Engineer: My starting design is a nanobody against an ADF-H domain-containing protein from Saccharomycetales. How does it sit?

Target: MSNALYSFSEETLQKLRKFRFGSARSDDVQALIYQIDKTTYEIKLDESAESPITSIEELVEELPDNSPRYVVLSYPITLKDGRKSSPLVLVYWLPPTSTQSLRMLYAAALELIREKAGVSKLIEIDDEEDFEDIEEKVL

Nanobody: DVQLVESGGGLVQPGGSLRLSCAASESISRFFLMAWYRQGPGEQRELVAVILSSGTTIYADSVKGRFTISRDNAKNMVYLLMSNLRPEDTAVYYCNRSRLGPWGQGTQVTVSS

Predicted complex (target, then binder):
């Protein structure tokens, strides 16, 4: 099976690469929200967010309650021994009110965007409250 | 690399049931997603059912209400329980954690009178 159905623009791929390397130098949470265009199957930045989101609270406010999204999330933490870590994860936002067809659309491309974003860890989140223990999930 | 082996296919009459099994060579608890795909005669391989590590399930509209995906982490097994089978369900069924492959041999399901 090829992934010819889904696509990324060159701009999107460049932004993912820049985000991956740039977020490692930040002491702040950084997030990008991606969606799939239902007509073209292009995976692209959510148009409602012009720049990286810099807090979990802002991220939660931007996520729709009835549609899946992909979130590329950089979450800086200080470990108990004082070392700093900045895990980069892909959050699969999958609210229960989303339709089965949307959930399948996003499930089918999940591994593709994980690969293109250069991210090894996937996290499912389906409720805003699940973000309250995000630090535990990213480690 | 993980080895995935599908089994349980066969010939069944319309309205019948089958249970497909997918045996994994290592722990499936570390995979975020396991899925069943199928490829019918002359068709593209399509995603049929998904189960996430959380237990969340997602189904294609064509099988919703008739198929049930499940996983048994202790046995490293993924299952697809198919009921009320129709001729259009005839396909080779594959399990995988990624649509990118590699694919196993699959298991043939044939639904005919």
């Amino acid at each position: 099976m090829s992934n010819a159905l889904y696509s990324f623009s060159e701009e999107t791929l460049q932004k993912l690469r820049k985000f991956r390397f740039g977020s490692a130098r930040s002491d702040d949470v950084q997030a990008l929200i991606y969606q799939i265009d239902k007509t073209t199957y292009e995976i692209k930045l959510d148009e409602s967010a012009e720049s990286p989101i810099t807090s979990i609270e802002e991220l939660v406010e931007e996520l729709p309650d009835n549609s899946p999204r992909y979130v590329v999330l950089s979450y800086p933490i200080t470990l108990k021994d004082g070392r700093k870590s900045s895990p980069l994860v892909l959050v699969y936002w999958l609210p229960p009110t989303s339709t089965q067809s949307l959930r399948m659309l996003y499930a089918a491309a999940l591994e593709l965007i994980r690969e293109k974003a250069g991210v090894s860890k996937l996290i499912e989140i389906d409720d805003e409250e699940d973000f309250e223990d995000i630090e535990e999930k990213v480690l | 690399d993980v080895q995935l082996v599908e089994s349980g296919g066969g010939l069944v009459q319309p309205g019948g049931s089958l249970r497909l099994s997918c045996a994994a060579s290592e722990s499936i608890s570390r995979f975020f997603l396991m899925a069943w795909y199928r490829q019918g005669p002359g068709e593209q391989r399509e995603l049929v059912a998904v189960i996430l590590s959380s237990g969340t399930t997602i189904y294609a509209d064509s099988v919703k209400g008739r198929f049930t995906i499940s996983r048994d982490n202790a046995k490293n097994m993924v299952y697809l329980l198919m009921s009320n089978l129709r001729p259009e369900d005839t396909a080779v069924y594959y399990c995988n954690r990624s649509r990118l492959g590699p694919w196993g041999q699959g298991t043939q399901v044939t639904v005919s009178s």

Analyst: The structures and binding outcomes here are all predictions, with no measurements behind them. Numbering is sequential along each chain, not by an antibody scheme.

The binder's Leu47, Val50 and Ile58 cover the target's helix around Met104. Its CDR1 Phe32 lies against target residues including Tyr92, Leu110 and Leu122. In CDR2, Ser54 and Thr56 hydrogen-bond to the target's Glu124, while CDR3 reaches the target's N-terminus.

Engineer: Would ordering p.Arg99Pro give me a better binder?

Analyst: Yes, a better one is predicted. The binder's Arg99 hydrogen-bonds to the target's Asn3 and the backbone of Ser2 and Ala108. Proline gives up those bonds, keeps touching Tyr6 and Ala108, and adds Leu112. The binder's Phe32 also gains the target's Leu90, Arg114 and a backbone hydrogen bond to Glu111. A compact, rigid ring may seat this nonpolar patch better. This becomes the working design.

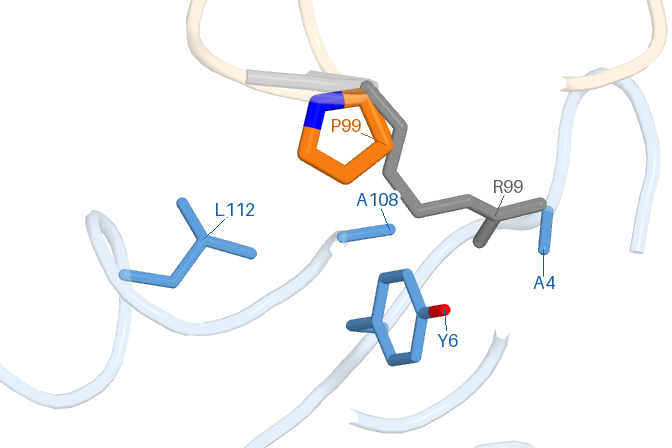
p.Arg99Pro near target Tyr6, Ala108 and Leu112, with the old binder overlaid on the new pose: old side chain gray, new orange, target residues blue. Throughout, dashed lines are the polar contacts of just the one model drawn; the text follows the consensus of the predictions, so the two can differ.

Engineer: Tell me whether p.Val50Trp affects binding.

Analyst: It seems to: predicted binding weakens sharply. The binder's Val50 fits against the target's Met104 and Ala107, whereas the tryptophan variant cannot be placed reliably. There is probably too little room against the helix for so large a ring.

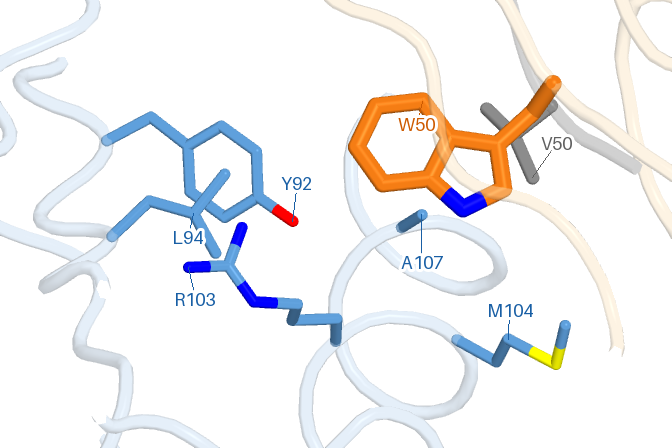
p.Val50Trp with target Tyr92, Arg103, Met104 and Ala107.

Engineer: Is it correct that p.Thr56Ser/p.Ser98Leu outperforms the working design?

Analyst: No, it is predicted to underperform badly. The binder's Ser56 only grazes the target's Glu124, losing threonine's hydrogen bond. Position 98 goes from brushing the target's Leu112 to pressing leucine against charged Glu111. The binder's Phe32 also loses the target's Leu90 and Val119. Either mutation could be responsible.

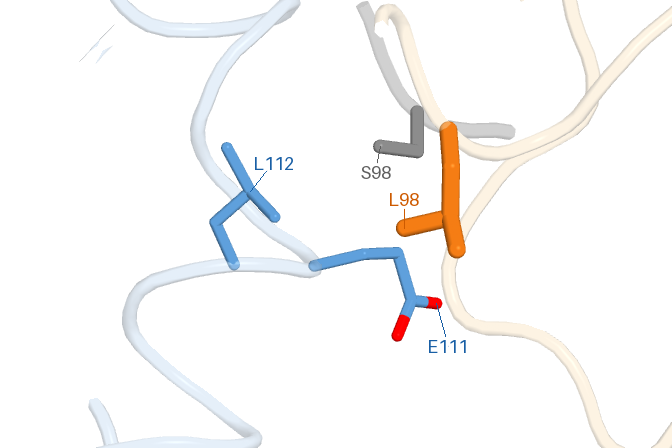
p.Ser98Leu with target Glu111 and Leu112.

Engineer: Would p.Phe31His/p.Leu33Val be a better binder to order?

Analyst: No, a worse one is expected. The binder's His31, like phenylalanine, hardly reaches the target's Glu111, while the shorter Val33 trades Glu111 for Leu110. The binder's Phe32, between them, slips off the target's Leu90 and Val119. The pair may unsettle CDR1, though their effects cannot be separated.

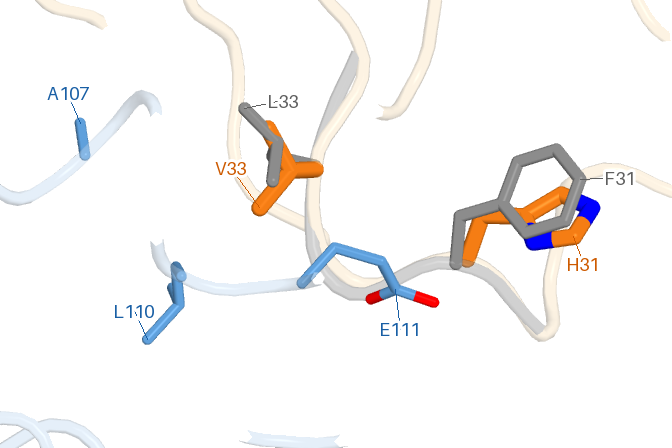
p.Phe31His/p.Leu33Val with target Ala107, Leu110 and Glu111.

Engineer: Does p.Tyr59Ile affect binding?

Analyst: It doesn't appear to in the predictions. The binder's residue 59 hydrogen-bonds to the target's Gln100 through its backbone, which isoleucine supplies just as well. The working design keeps tyrosine.

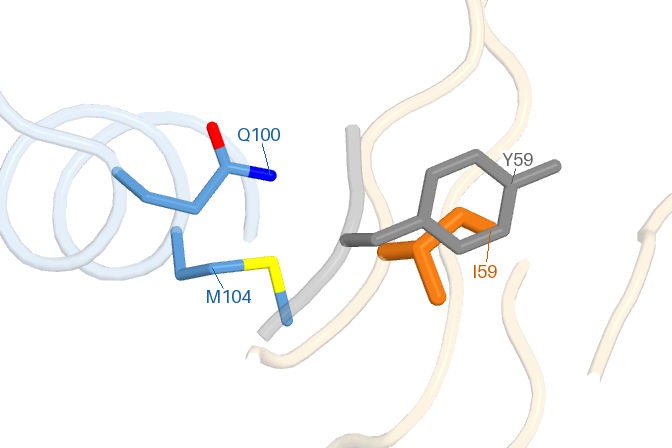
p.Tyr59Ile with target Gln100 and Met104.

Engineer: Is it fair to say p.Phe32Ile/p.Ser54Arg outperforms the working design?

Analyst: No, it is computed to underperform. The binder's Ile32 keeps the target's Arg114 and Leu122 and picks up Leu110, but loses Leu90, Val119, Lys121 and the bond to Glu111. The binder's Arg54 loses serine's hydrogen bond to the target's Glu124 and forms no salt bridge, despite the opposite charges. Either loss could matter.

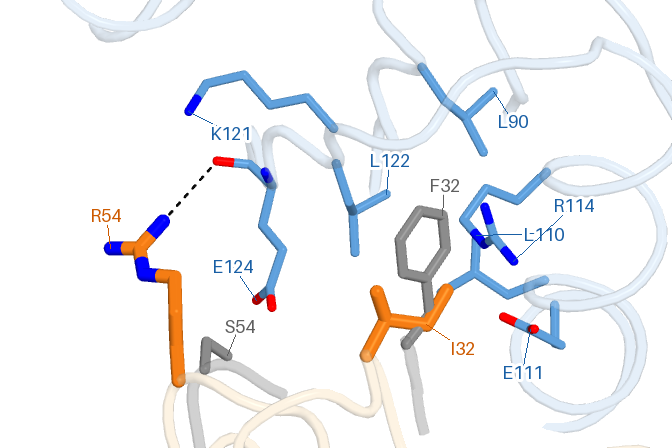
p.Phe32Ile/p.Ser54Arg with target Leu90, Leu110, Arg114, Leu122 and Glu124.

Engineer: Would ordering p.Leu33Arg get me a better binder?

Analyst: Yes, according to the predictions. The binder's Leu33 rests against the target's Glu111. Arginine instead lies along Ala108 and Leu110 and hydrogen-bonds to the backbone of Ala107 and Ala108. Its long stem offers nonpolar contact while its tip donates to carbonyl oxygens, which likely explains the gain. Arg33 joins the working design.

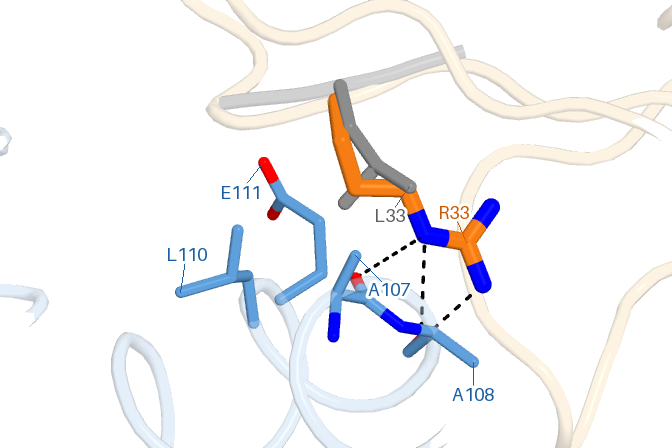
p.Leu33Arg with target Ala107, Ala108, Leu110 and Glu111.

Engineer: Tell me whether p.Phe32Gln/p.Pro99Phe changes binding.

Analyst: It seems to: modelled binding becomes far weaker, and no dependable arrangement emerges. The binder's Phe32 occupies a site around the target's Leu90, Val119 and Leu122, where polar glutamine may fit poorly. Phenylalanine may also crowd the space binder Pro99 fills beside the target's Ala108 and Ala109. Neither explanation is isolated.

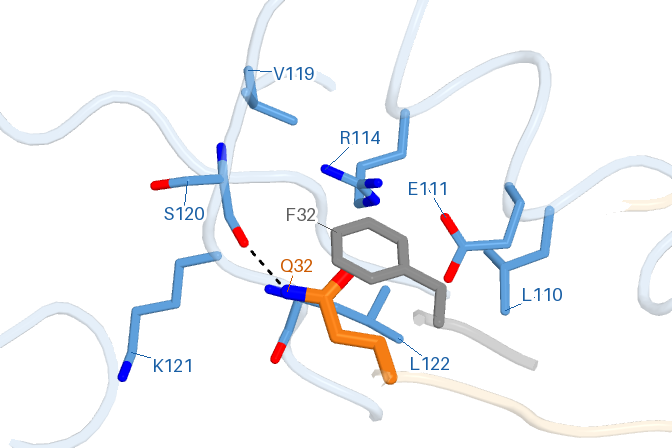
p.Phe32Gln with target Leu110, Arg114, Val119 and Leu122.

Engineer: Is it correct that p.Ser53Ile/p.Leu100Asn outperforms the working design?

Analyst: Correct, it is predicted to. The binder's Ser53 only skims the target's Leu122, while isoleucine makes proper hydrophobic contact. The binder's Asn100 keeps leucine's contacts with the target's Leu5 and Leu112 and adds a hydrogen bond to the backbone of Tyr6. The binder's Arg45 loses a backbone bond to the target's Asn3, and its Ile58 leaves Arg103. Either mutation could supply the net gain, and both carry forward.

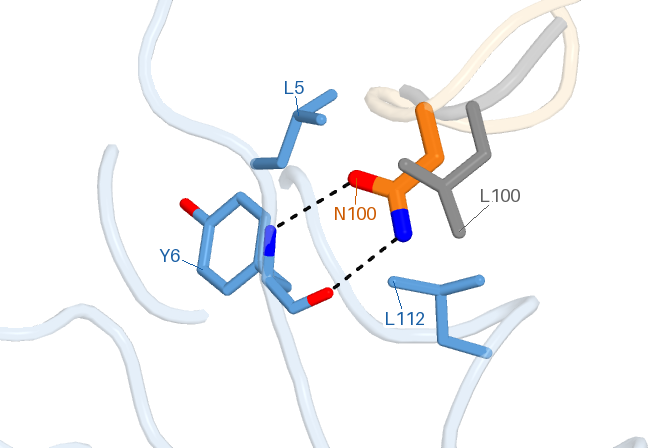
p.Leu100Asn with target Leu5, Tyr6 and Leu112.

Engineer: Would I get a better binder by ordering p.Arg30Asn?

Analyst: No, an equivalent one is expected. The binder's Arg30 scarcely reaches the target's Glu111 and Arg114, and asparagine makes no lasting contact, so there seems little to lose. Arg30 stays.

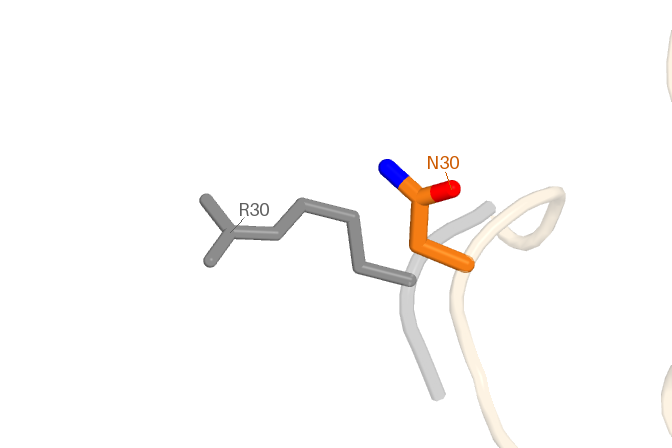
p.Arg30Asn, with no target residue close enough to draw.

Engineer: Does p.Phe32Asp/p.Ser98Ile affect binding?

Analyst: It seems to: predicted binding falls steeply, leaving no trustworthy placement. The binder's Asp32 would bring a charge into the ring's largely nonpolar site, near the target's acidic Glu111. Its Ile98 adds bulk where serine just brushes the target's Leu112. Either or both could be at fault.

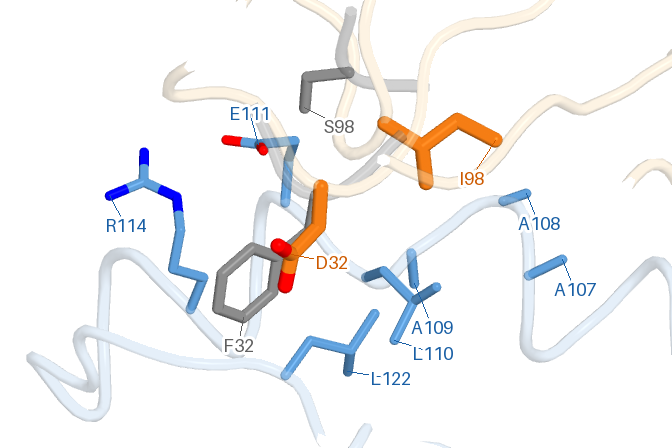
p.Phe32Asp/p.Ser98Ile laid onto the earlier pose, with target Leu110, Glu111, Arg114 and Leu122.

Engineer: Can I say p.Tyr59Leu outperforms the working design?

Analyst: No, computed performance is on par. Like isoleucine, leucine preserves the binder's backbone bond to the target's Gln100, so the aromatic ring seems dispensable. The working design is unchanged.

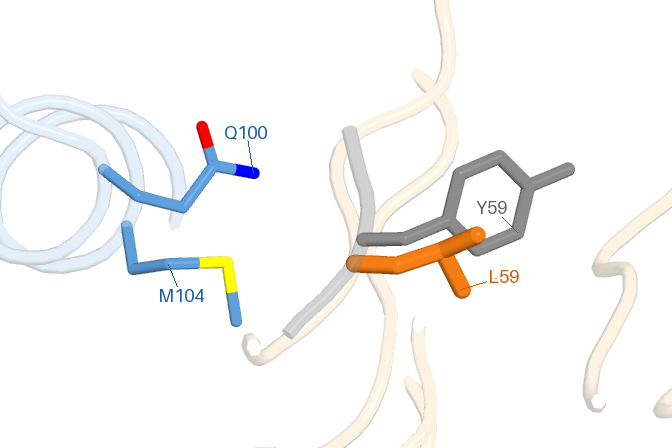
p.Tyr59Leu with target Gln100 and Met104.

Engineer: Would ordering p.Thr56Asp give me a better binder?

Analyst: No, the prediction is an equivalent binder. The binder's Asp56 replaces a hydrogen bond to the target's Glu124 with a nearby like charge, and its Leu52 loses touch with Glu124 too. Its Arg45 regains the backbone bond to the target's Asn3. The contacts don't clearly explain this tolerance, but threonine's bond looks nonessential. Thr56 stays.

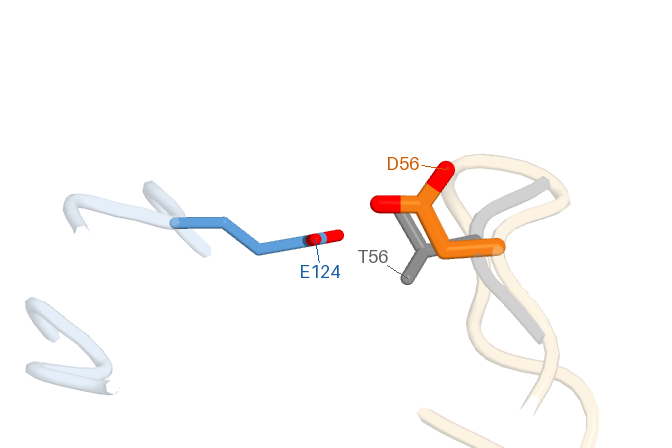
p.Thr56Asp with target Glu124.

Engineer: Tell me whether p.Phe31Leu affects binding.

Analyst: It doesn't appear to in the models. The binder's Phe31 now rests on the target's Glu111, and leucine does likewise, so a ring seems unnecessary. The binder's Arg97 loses its packing against Glu111, while its Arg45 gains a backbone bond to the target's Ser2. Phe31 is kept.

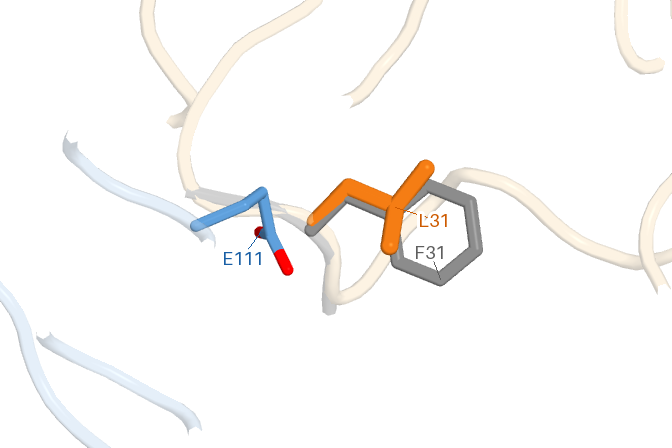
p.Phe31Leu with target Glu111.

Engineer: Is it correct that p.Arg33Glu outperforms the working design?

Analyst: No, it is predicted to fall far short, with no convincing bound position. The binder's Arg33 hydrogen-bonds to the backbone of the target's Ala108 and lies against Leu110. Glutamate cannot donate that bond and would put negative charge near carbonyl oxygens and the target's Glu111. That could explain why it fares badly where even neutral leucine is accommodated.

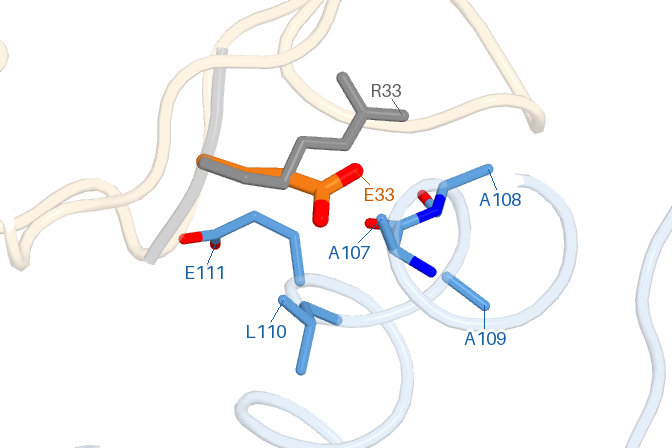
p.Arg33Glu laid onto the earlier pose, with target Ala107, Ala108, Leu110 and Glu111.

Engineer: Which design is best overall?

Analyst: The one carrying p.Leu33Arg/p.Ser53Ile/p.Arg99Pro/p.Leu100Asn. It is predicted to bind far better than the start, with a confidently modelled interface.

Final sequence: DVQLVESGGGLVQPGGSLRLSCAASESISRFFRMAWYRQGPGEQRELVAVILISGTTIYADSVKGRFTISRDNAKNMVYLLMSNLRPEDTAVYYCNRSPNGPWGQGTQVTVSS

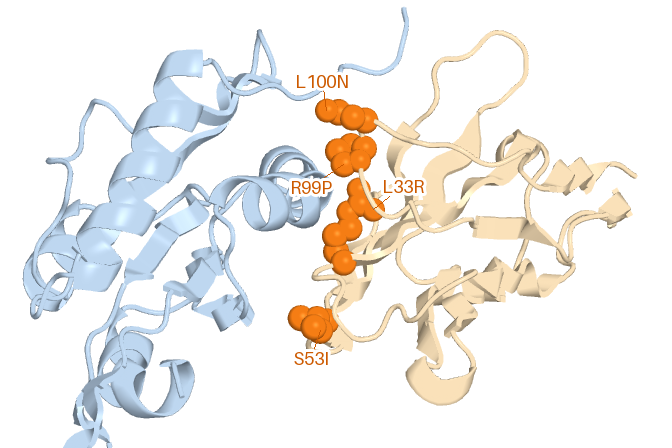
The final complex, with the target pale blue, the binder pale orange and side chains that differ from the start as orange spheres.

Engineer: So what does this target want from a binder?

Analyst: The predictions favor a close fit along its helix from Met104 to Arg114 and the neighboring strands. On the binder, that means arginine at 33 to reach the target's backbone, compact proline at 99 against target Tyr6, Ala108 and Leu112, and small, nonpolar valine at 50. They also favor keeping phenylalanine at 32, by target Leu90, Val119 and Leu122, although its replacements all come with another mutation. Isoleucine at 53 and asparagine at 100 help as a pair, offering hydrophobic contact and a hydrogen bond respectively.

Binder positions 30, 31, 56 and 59 each tolerate at least one substitution without predicted gain. Avoid tryptophan at 50 and negative charge at 33. On the less certain evidence of paired mutations, also avoid polar residues at 32 and added bulk at 98 or 99.